# Designing a minibinder against a Stenotrophomonas maltophilia oxidoreductase

The target is an oxidoreductase of the short-chain dehydrogenase/reductase (SDR) family from Stenotrophomonas maltophilia, and the sequence used may be just one domain of it.

Target sequence: MIVVVYNSLFFFLNKSAYVAAKHGVVGFTKVTALENAGTGITANAICPGWVRTALVERQITALAEREGTDQETAARALLAEKQPSLQFVTPEQLGEMVVFLASDAAAQITGTALPVDGGWTAR

Starting binder, 69 residues: SSEYPFYDNVKDPEERENLDEILDVIGEKLLKKFPDDDIPLKVIITIDVGGNPIVIDVKEFLKEVREQQ

The site combines the target strand from Thr42 to Pro48, a neighbouring helix bearing Tyr18 and Val25, the stretch from Val51 to Arg58, and a helix from Pro91 to Ala102. The binder pairs its first strand with the target strand and lays its first helix across the last two segments. All structures here are computer models, and their effects on binding are predicted, not measured.

Each variant is built on and compared with the template, the best design so far. Substitutions are always in the binder.

Variant 1. Phe34Val + Leu41Phe + Pro53Phe changes residues that touch target Ala102, Ala107 and the Val5/Val25 pair, respectively. Predicted binding is essentially unchanged, and the template stays. Binder Phe53 reaches target Tyr18, Ala21, Lys22 and Val25, but Val34 loses contact and Phe41 moves to target Gly40, so gains and losses may cancel.

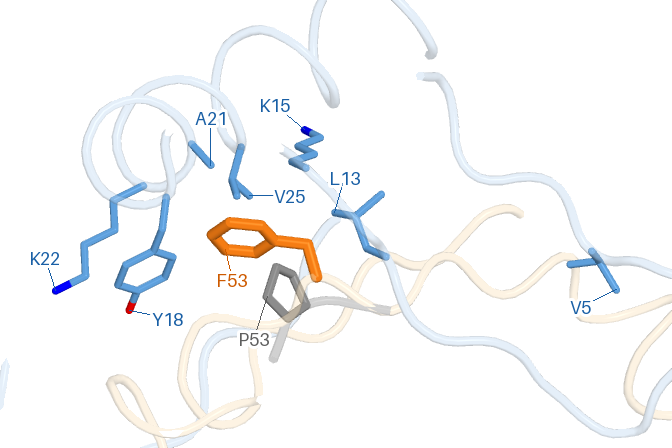
Pro53Phe near target Tyr18, Ala21, Lys22 and Val25, with the old side chain gray, the new one orange and target residues blue. These views use one predicted model apiece and draw its polar contacts as dashes; the discussion ignores those that don't recur across predictions.

Variant 2. In Ile26Leu + Phe34Leu + Val43Asp, the first old residue rests on target Gly95 and Val98, the second on Ala102, and the third on Leu101 and Ala102. The modelled interface deteriorates sharply, and the binder is displaced. Its Leu26 trades target Val98 for Leu94, and Leu34 only grazes Ala102. Binder Asp43 hydrogen-bonds to target Thr42, but placing a charge on a nonpolar patch is probably costly.

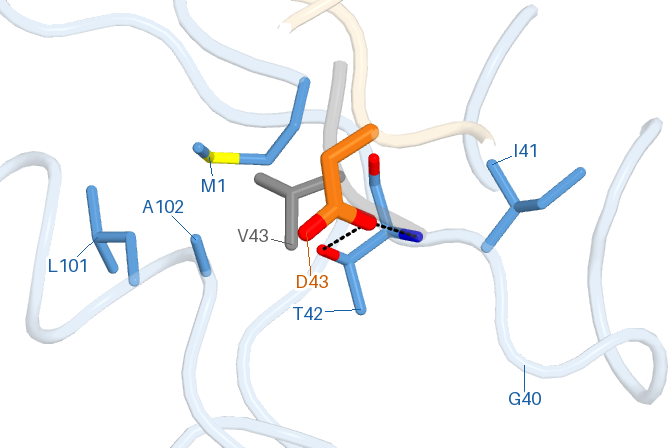
Val43Asp beside target Thr42, Leu101 and Ala102.

Variant 3. Asn9His + Ile45Val + Asp48Leu alters a contact with target Tyr6, another with Ile46 and Leu101, and a backbone hydrogen bond partner of Ile46. The combination is predicted to stabilize the complex and becomes the template. Binder Leu48 keeps the backbone bond and adds packing against target Tyr18, Ala21, Lys22 and Cys47, while Val45 retains its partners and His9 has none. Filling that largely nonpolar pocket is the likeliest gain, though it is not isolated.

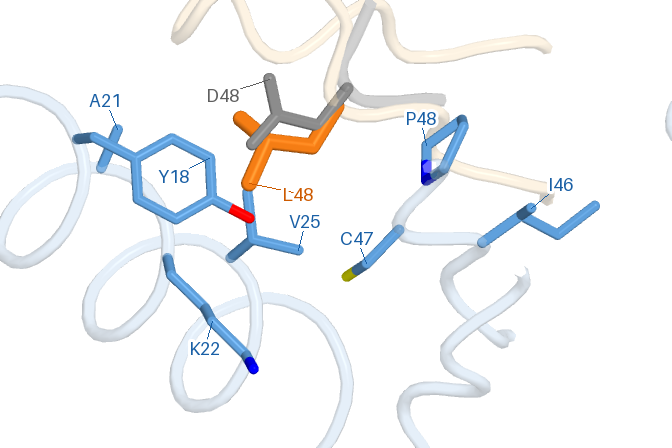
Asp48Leu among target Tyr18, Ala21, Lys22, Ile46 and Cys47.

Variant 4. Glu21Ala + Phe34Lys + Ile47Ala + Leu48Ser replaces residues touching target Thr53 and Ala54, Ala102, Pro48, and the Tyr18 pocket, in that order. Predicted binding is greatly reduced. The binder repositions, its residues 21, 34 and 48 disengage, and its Ala47 moves to target Val4 and Val25. Shrinking adjacent hydrophobic side chains plausibly unseats the strand.

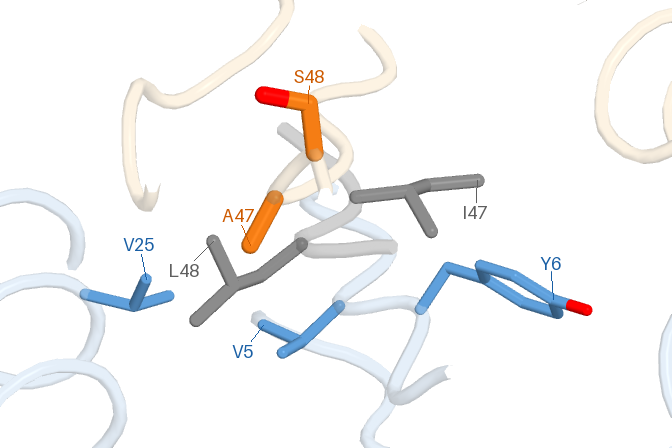
Leu48Ser and Ile47Ala with target Val5, Tyr6 and Val25, the old binder overlaid on the new pose.

Variant 5. Glu17Trp + Leu41Ser + Leu48Ile involves a salt bridge to target Arg58, contacts with Gly40 and Ala107, and the pocket leucine. The modelled interface holds about level, so the template is retained. Binder Ile48 keeps its backbone bond and leans on target Val25, suggesting that a similar aliphatic residue can serve. Binder Trp17 and Ser41 touch little or nothing, but Glu14 takes over the bridge to target Arg58.

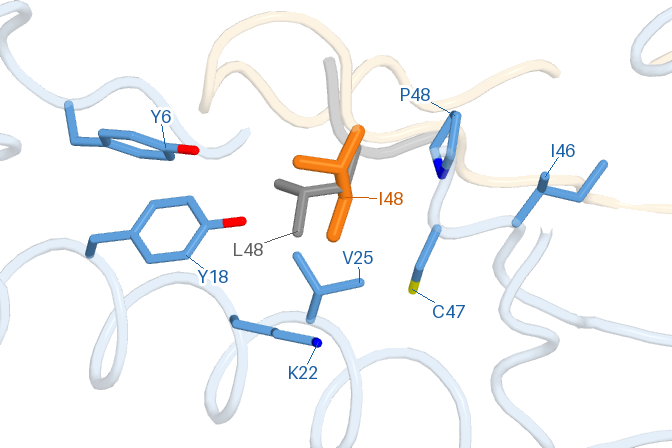
Leu48Ile with target Tyr18, Lys22, Val25 and Ile46.

Variant 6. Ile26His + Val43Trp + Leu48Gly changes the residues facing target Gly95 and Val98, Ala102, and the Tyr18 pocket. This set is predicted to destabilize the complex severely. In a rearranged interface, binder His26 hydrogen-bonds to target Tyr6, Trp43 moves to target Met1 and Phe28, and Gly48 makes no lasting contact. Crowding one end of the strand while stripping the other may explain the loss.

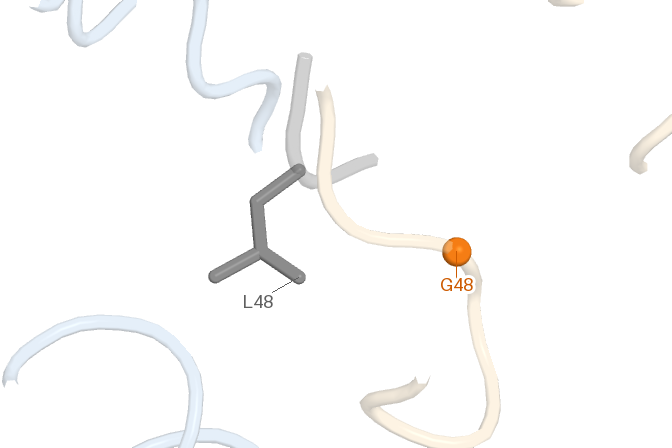
Leu48Gly, with the old binder overlaid on the new pose and no target residue near enough to draw.

Variant 7. Asn18Leu + Pro40Trp + Val43Trp + Ile47Tyr replaces a hydrogen bond partner of target Thr53, a faint contact with Asp104, and contacts with Ala102 and Pro48. Predicted binding is reduced. The binder again sits differently, with its Trp43 on target Thr32 and its Tyr47 on target Ala21 and Val25. Its Leu18 cannot make the side-chain hydrogen bond, and Trp40 remains peripheral. The aromatics on the strand seem too large for the original fit.

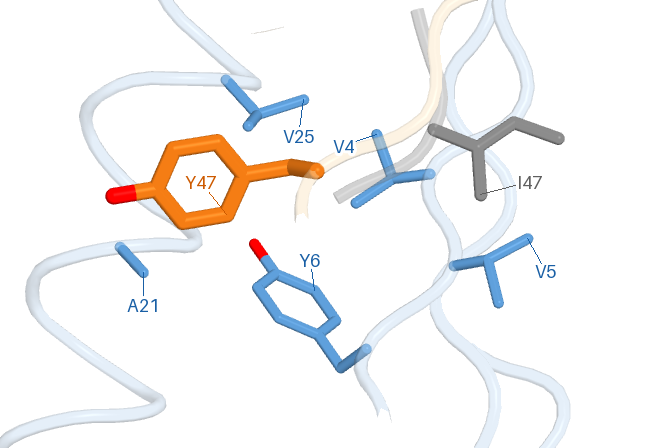
Ile47Tyr near target Ala21 and Val25, the old binder overlaid on the new pose.

Variant 8. Asn18Glu + Val25Ala + Lys29Glu + Phe34Tyr alters residues touching target Thr53 and Leu55; Pro91 and Glu92; Glu92, Gly95 and Glu96 (a salt bridge); and Ala102. The modelled interface improves, making this the template. Binder Glu18 preserves the hydrogen bond, Ala25 still meets target Pro91, and Tyr34 makes only light contact. Binder Glu14 gains a bridge to target Arg58, and binder Val58 reaches target Val98. The contacts do not readily explain the gain, since binder Glu29 now faces the like charge of target Glu96.

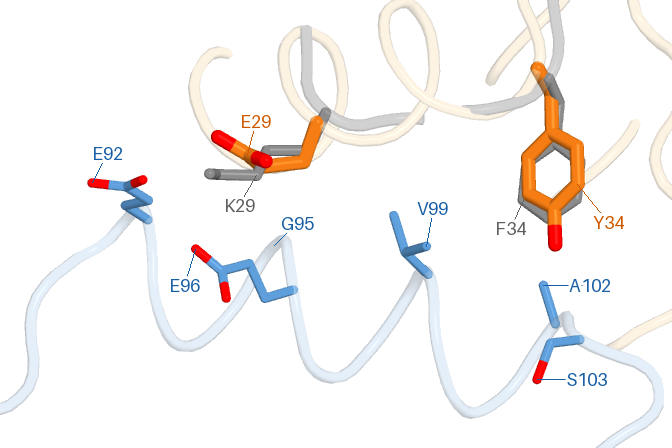
Lys29Glu and Phe34Tyr along target Glu92, Glu96, Val99 and Ala102.

Variant 9. In Glu17Asp + Glu29Lys + Leu30Met + Val45Ala, the old residues meet target Arg58, Gly95 and Glu96, Val98 and Val99, and Ile46. Predicted binding falls steeply. Binder Lys29 restores the bridge to target Glu96 and Met30 keeps both valines, but Asp17 loses its bridge and Ala45 leaves target Ile46. Lost packing under the strand is a plausible cause.

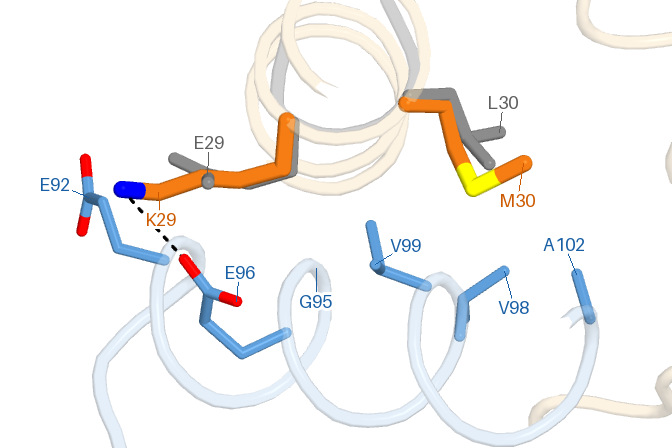
Glu29Lys and Leu30Met facing target Glu96, Val98 and Val99.

Variant 10. Glu17Ile + Ile22Met + Ile26Thr + Leu41Ser affects contacts with target Arg58; Val51, Thr53 and Leu94; Gly95 and Val98; and Ala107. Strong destabilization of the complex is predicted. Binder Ile17 disengages, Met22 and Ser41 merely brush the surface, and the more polar Thr26 keeps its neighbours. Since variant 5 tolerates changes at 17 and 41, weaker hydrophobic packing at 22 and 26 is the likelier explanation.

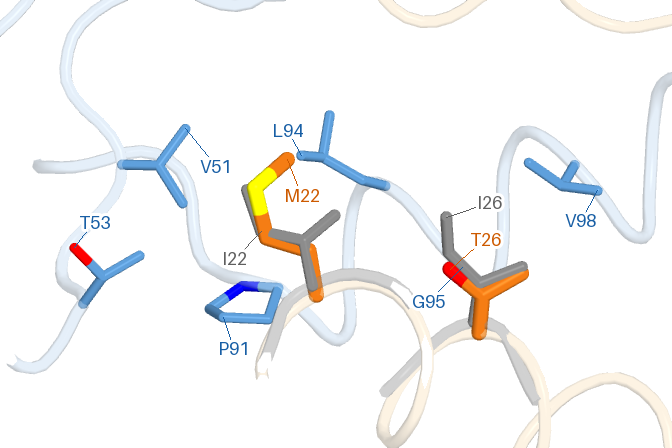
Ile22Met and Ile26Thr with target Val51, Thr53, Leu94 and Val98.

Variant 11. Lys33Leu + Ile44Gln + Ile47Phe changes a contact with target Val99, a residue that lies on Ala43 and backbone-pairs with Thr42 and Asn44, and a contact with Pro48. The modelled interface deteriorates greatly. Binder Leu33 stays on target Val99, but the binder shifts, leaving its Gln44 and Phe47 loosely near the target's N-terminal segment. Losing both β-branched isoleucines, which favor strand geometry, may undo the pairing.

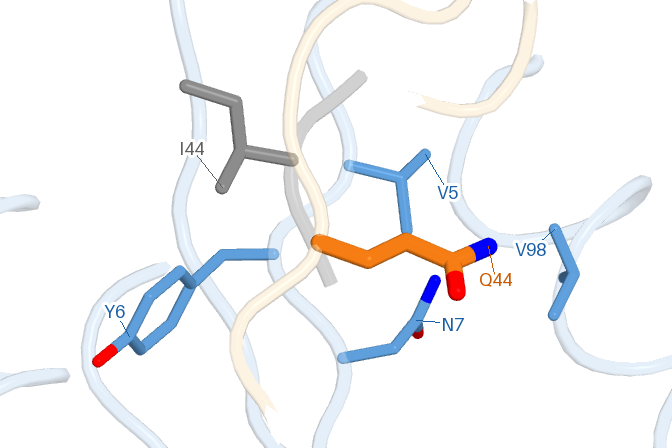
Ile44Gln near target Tyr6 and Asn7, the old binder overlaid on the new pose.

Variant 12. His9Ile + Glu21Leu + Tyr34Ser + Lys42Phe covers a residue with no regular partner, a hydrogen bond to the target Ala54 backbone, a light contact around Ala102, and a contact with Ile41. The complex is predicted to be destabilized. Binder Phe42 preserves its contacts, Ile9 and Ser34 have none, and Leu21 keeps only target Thr53. Binder Glu17 and Glu18 lose their bonds to target Arg58 and Thr53, though the cause of the decline is unclear.

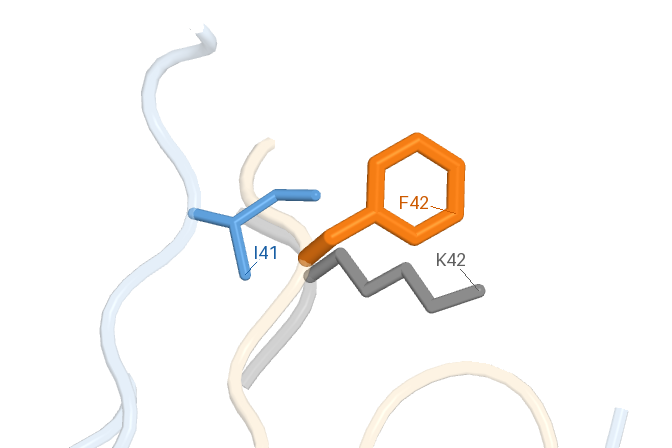
Lys42Phe beside target Ile41.

Variant 13. Glu18Asp + Glu21Lys + Ala25Gly + Ile44Tyr replaces residues engaging target Thr53 and Leu55, Thr53 and Ala54, Pro91, and the paired strand. Predicted binding is much reduced. Binder Asp18 and Lys21 find new backbone hydrogen bonds, but Gly25 scarcely reaches target Pro91 and Tyr44 loses its pairing with target Asn44. A more flexible helix and poorer strand pairing may outweigh the new bonds.

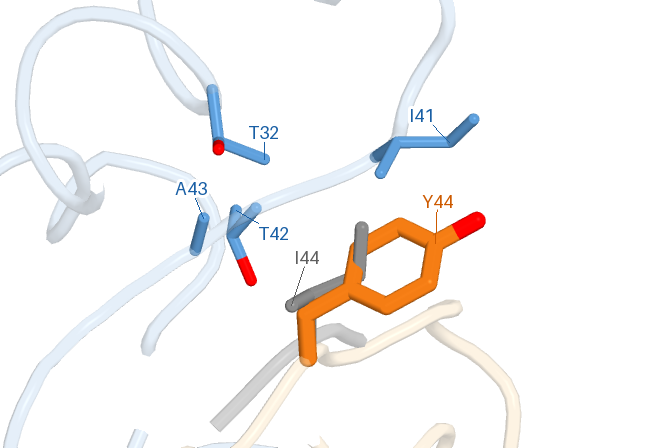
Ile44Tyr with target Thr32, Ile41, Thr42 and Ala43.

Variant 14. Glu18Leu + Glu21Met + Glu29Lys + Leu48Ser changes the hydrogen bond partners of target Thr53 and Ala54, the neighbour of Glu96, and the pocket leucine. The modelled interface deteriorates. Both hydrogen bonds disappear, while binder Lys29 bridges to target Glu96. Binder Ser48 keeps its backbone bond and touches target Cys47 but not Tyr18 or Lys22, so an underfilled pocket probably contributes.

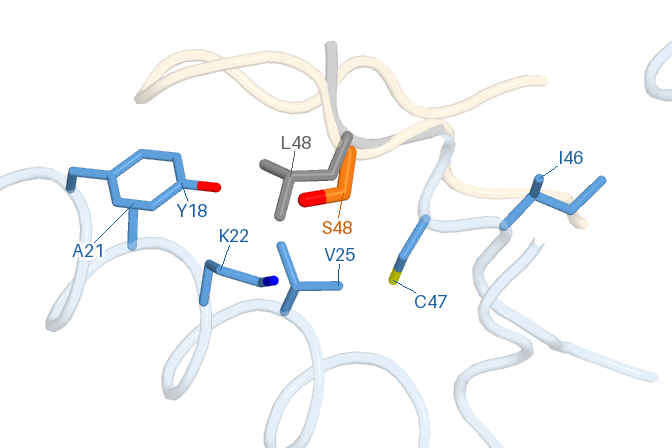
Leu48Ser with target Tyr18, Lys22, Ile46 and Cys47.

Variant 15. In Glu21Leu + Glu29Arg + Tyr34Trp, the old residues sit at target Thr53 and Ala54, at Gly95 and Glu96, and loosely by Val99, Ala102 and Ser103. Predicted binding shows no clear change, leaving the template in place. Binder Leu21 reaches target Pro91, Arg29 bridges to target Glu96, and Trp34 packs more firmly. These gains may offset lost polar bonds to target Thr53, Ala54 and Arg58.

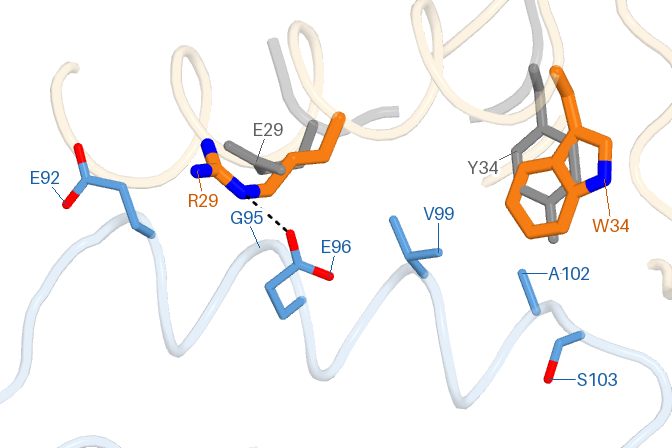
Glu29Arg and Tyr34Trp along target Glu96, Val99, Ala102 and Ser103.

Variant 16. Glu29Lys + Lys33Arg + Asp37Gly alters the neighbours of target Glu96 and Val99, plus a loop residue with no persistent contact. The complex is predicted to be about as stable, and the template stands. Binder Arg33 stays on target Val99, Gly37 remains free, and Lys29 regains its salt bridge. Charge at 29 apparently matters little, perhaps because water screens it.

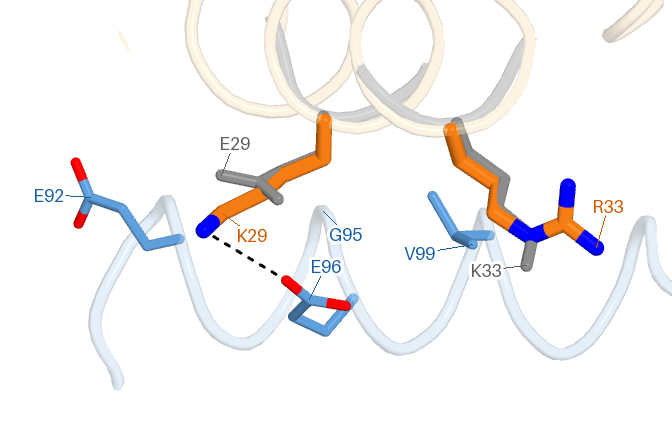
Glu29Lys and Lys33Arg facing target Glu92, Glu96 and Val99.

Variant 17. Ile26Val + Lys42Pro + Val55Pro changes contacts with target Gly95 and Val98, Ile41 and the Thr42 backbone, and Phe28. Predicted binding is about unchanged, and nothing is carried forward. Binder Val26 keeps both partners, suggesting that a nonpolar β-branched side chain suffices. Binder Pro42 loses its backbone bond and Pro55 its contact, so both interactions seem dispensable.

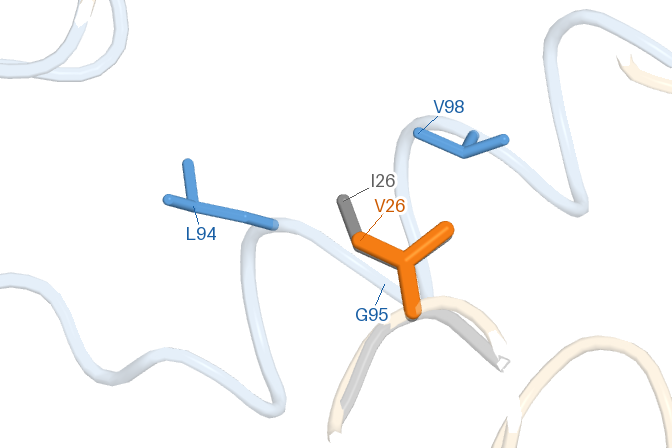
Ile26Val with target Leu94, Gly95 and Val98.

Variant 18. Glu21Val + Ile44Val + Leu48Phe replaces residues at target Thr53 and Ala54, the paired strand, and the Tyr18 pocket. The modelled interface deteriorates heavily. Binder Val21 moves to target Pro91, and Val44 stays paired but trades target Ala43 for Met1. Binder Phe48 touches target Val3, Val4, Ala21, Lys22 and Val25 but loses the backbone bond to Ile46, suggesting that the ring is too bulky.

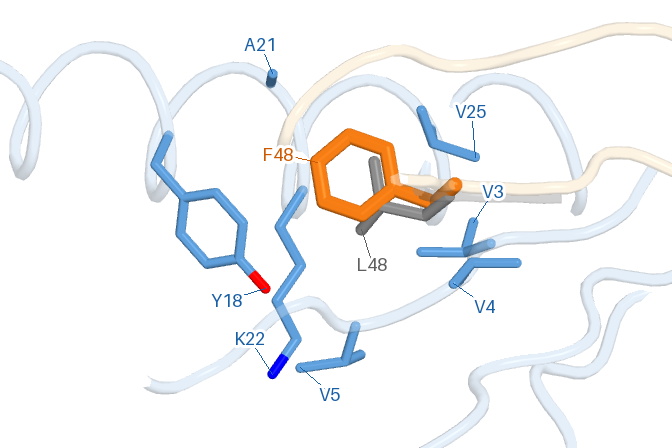
Leu48Phe among target Val3, Val4, Ala21, Lys22 and Val25.

The best design is variant 8, carrying Asn9His + Asn18Glu + Val25Ala + Lys29Glu + Phe34Tyr + Ile45Val + Asp48Leu. Its predicted binding is greatly improved over the start, and its interface is modelled with confidence.

Final binder: SSEYPFYDHVKDPEEREELDEILDAIGEELLKKYPDDDIPLKVIVTILVGGNPIVIDVKEFLKEVREQQ

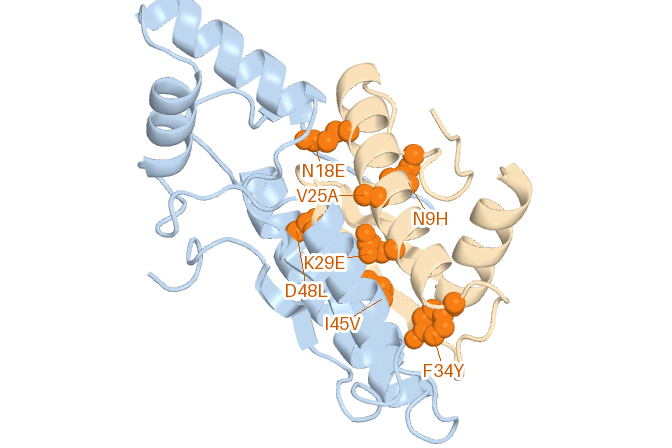
The final complex, with the target pale blue, the binder pale orange and side chains that differ from the start as orange spheres.

Because substitutions always come in groups, preferences at single positions are inferences. The predictions favor a binder strand paired with target Thr42, Asn44 and Ile46, and lined with medium-sized aliphatic residues: valine at binder 43, isoleucine at 44 and 47, valine or isoleucine at 45, and leucine or isoleucine at 48, toward the target helix bearing Tyr18. At these positions they disfavor aromatics, charges and very small side chains.

On the binder helix, they favor isoleucine at 22, isoleucine or valine at 26 and leucine at 30, covering target Val51, Leu94, Gly95, Val98 and Val99. Glutamates at binder 18 and 21 suit target Thr53 and Ala54, although those hydrogen bonds can be traded for other contacts. Binder positions 17, 29, 34 and 41 accept varied chemistry, and a salt bridge to target Glu96 brings no evident predicted benefit. Above all, the predictions favor avoiding substitutions that pull the paired strand out of place.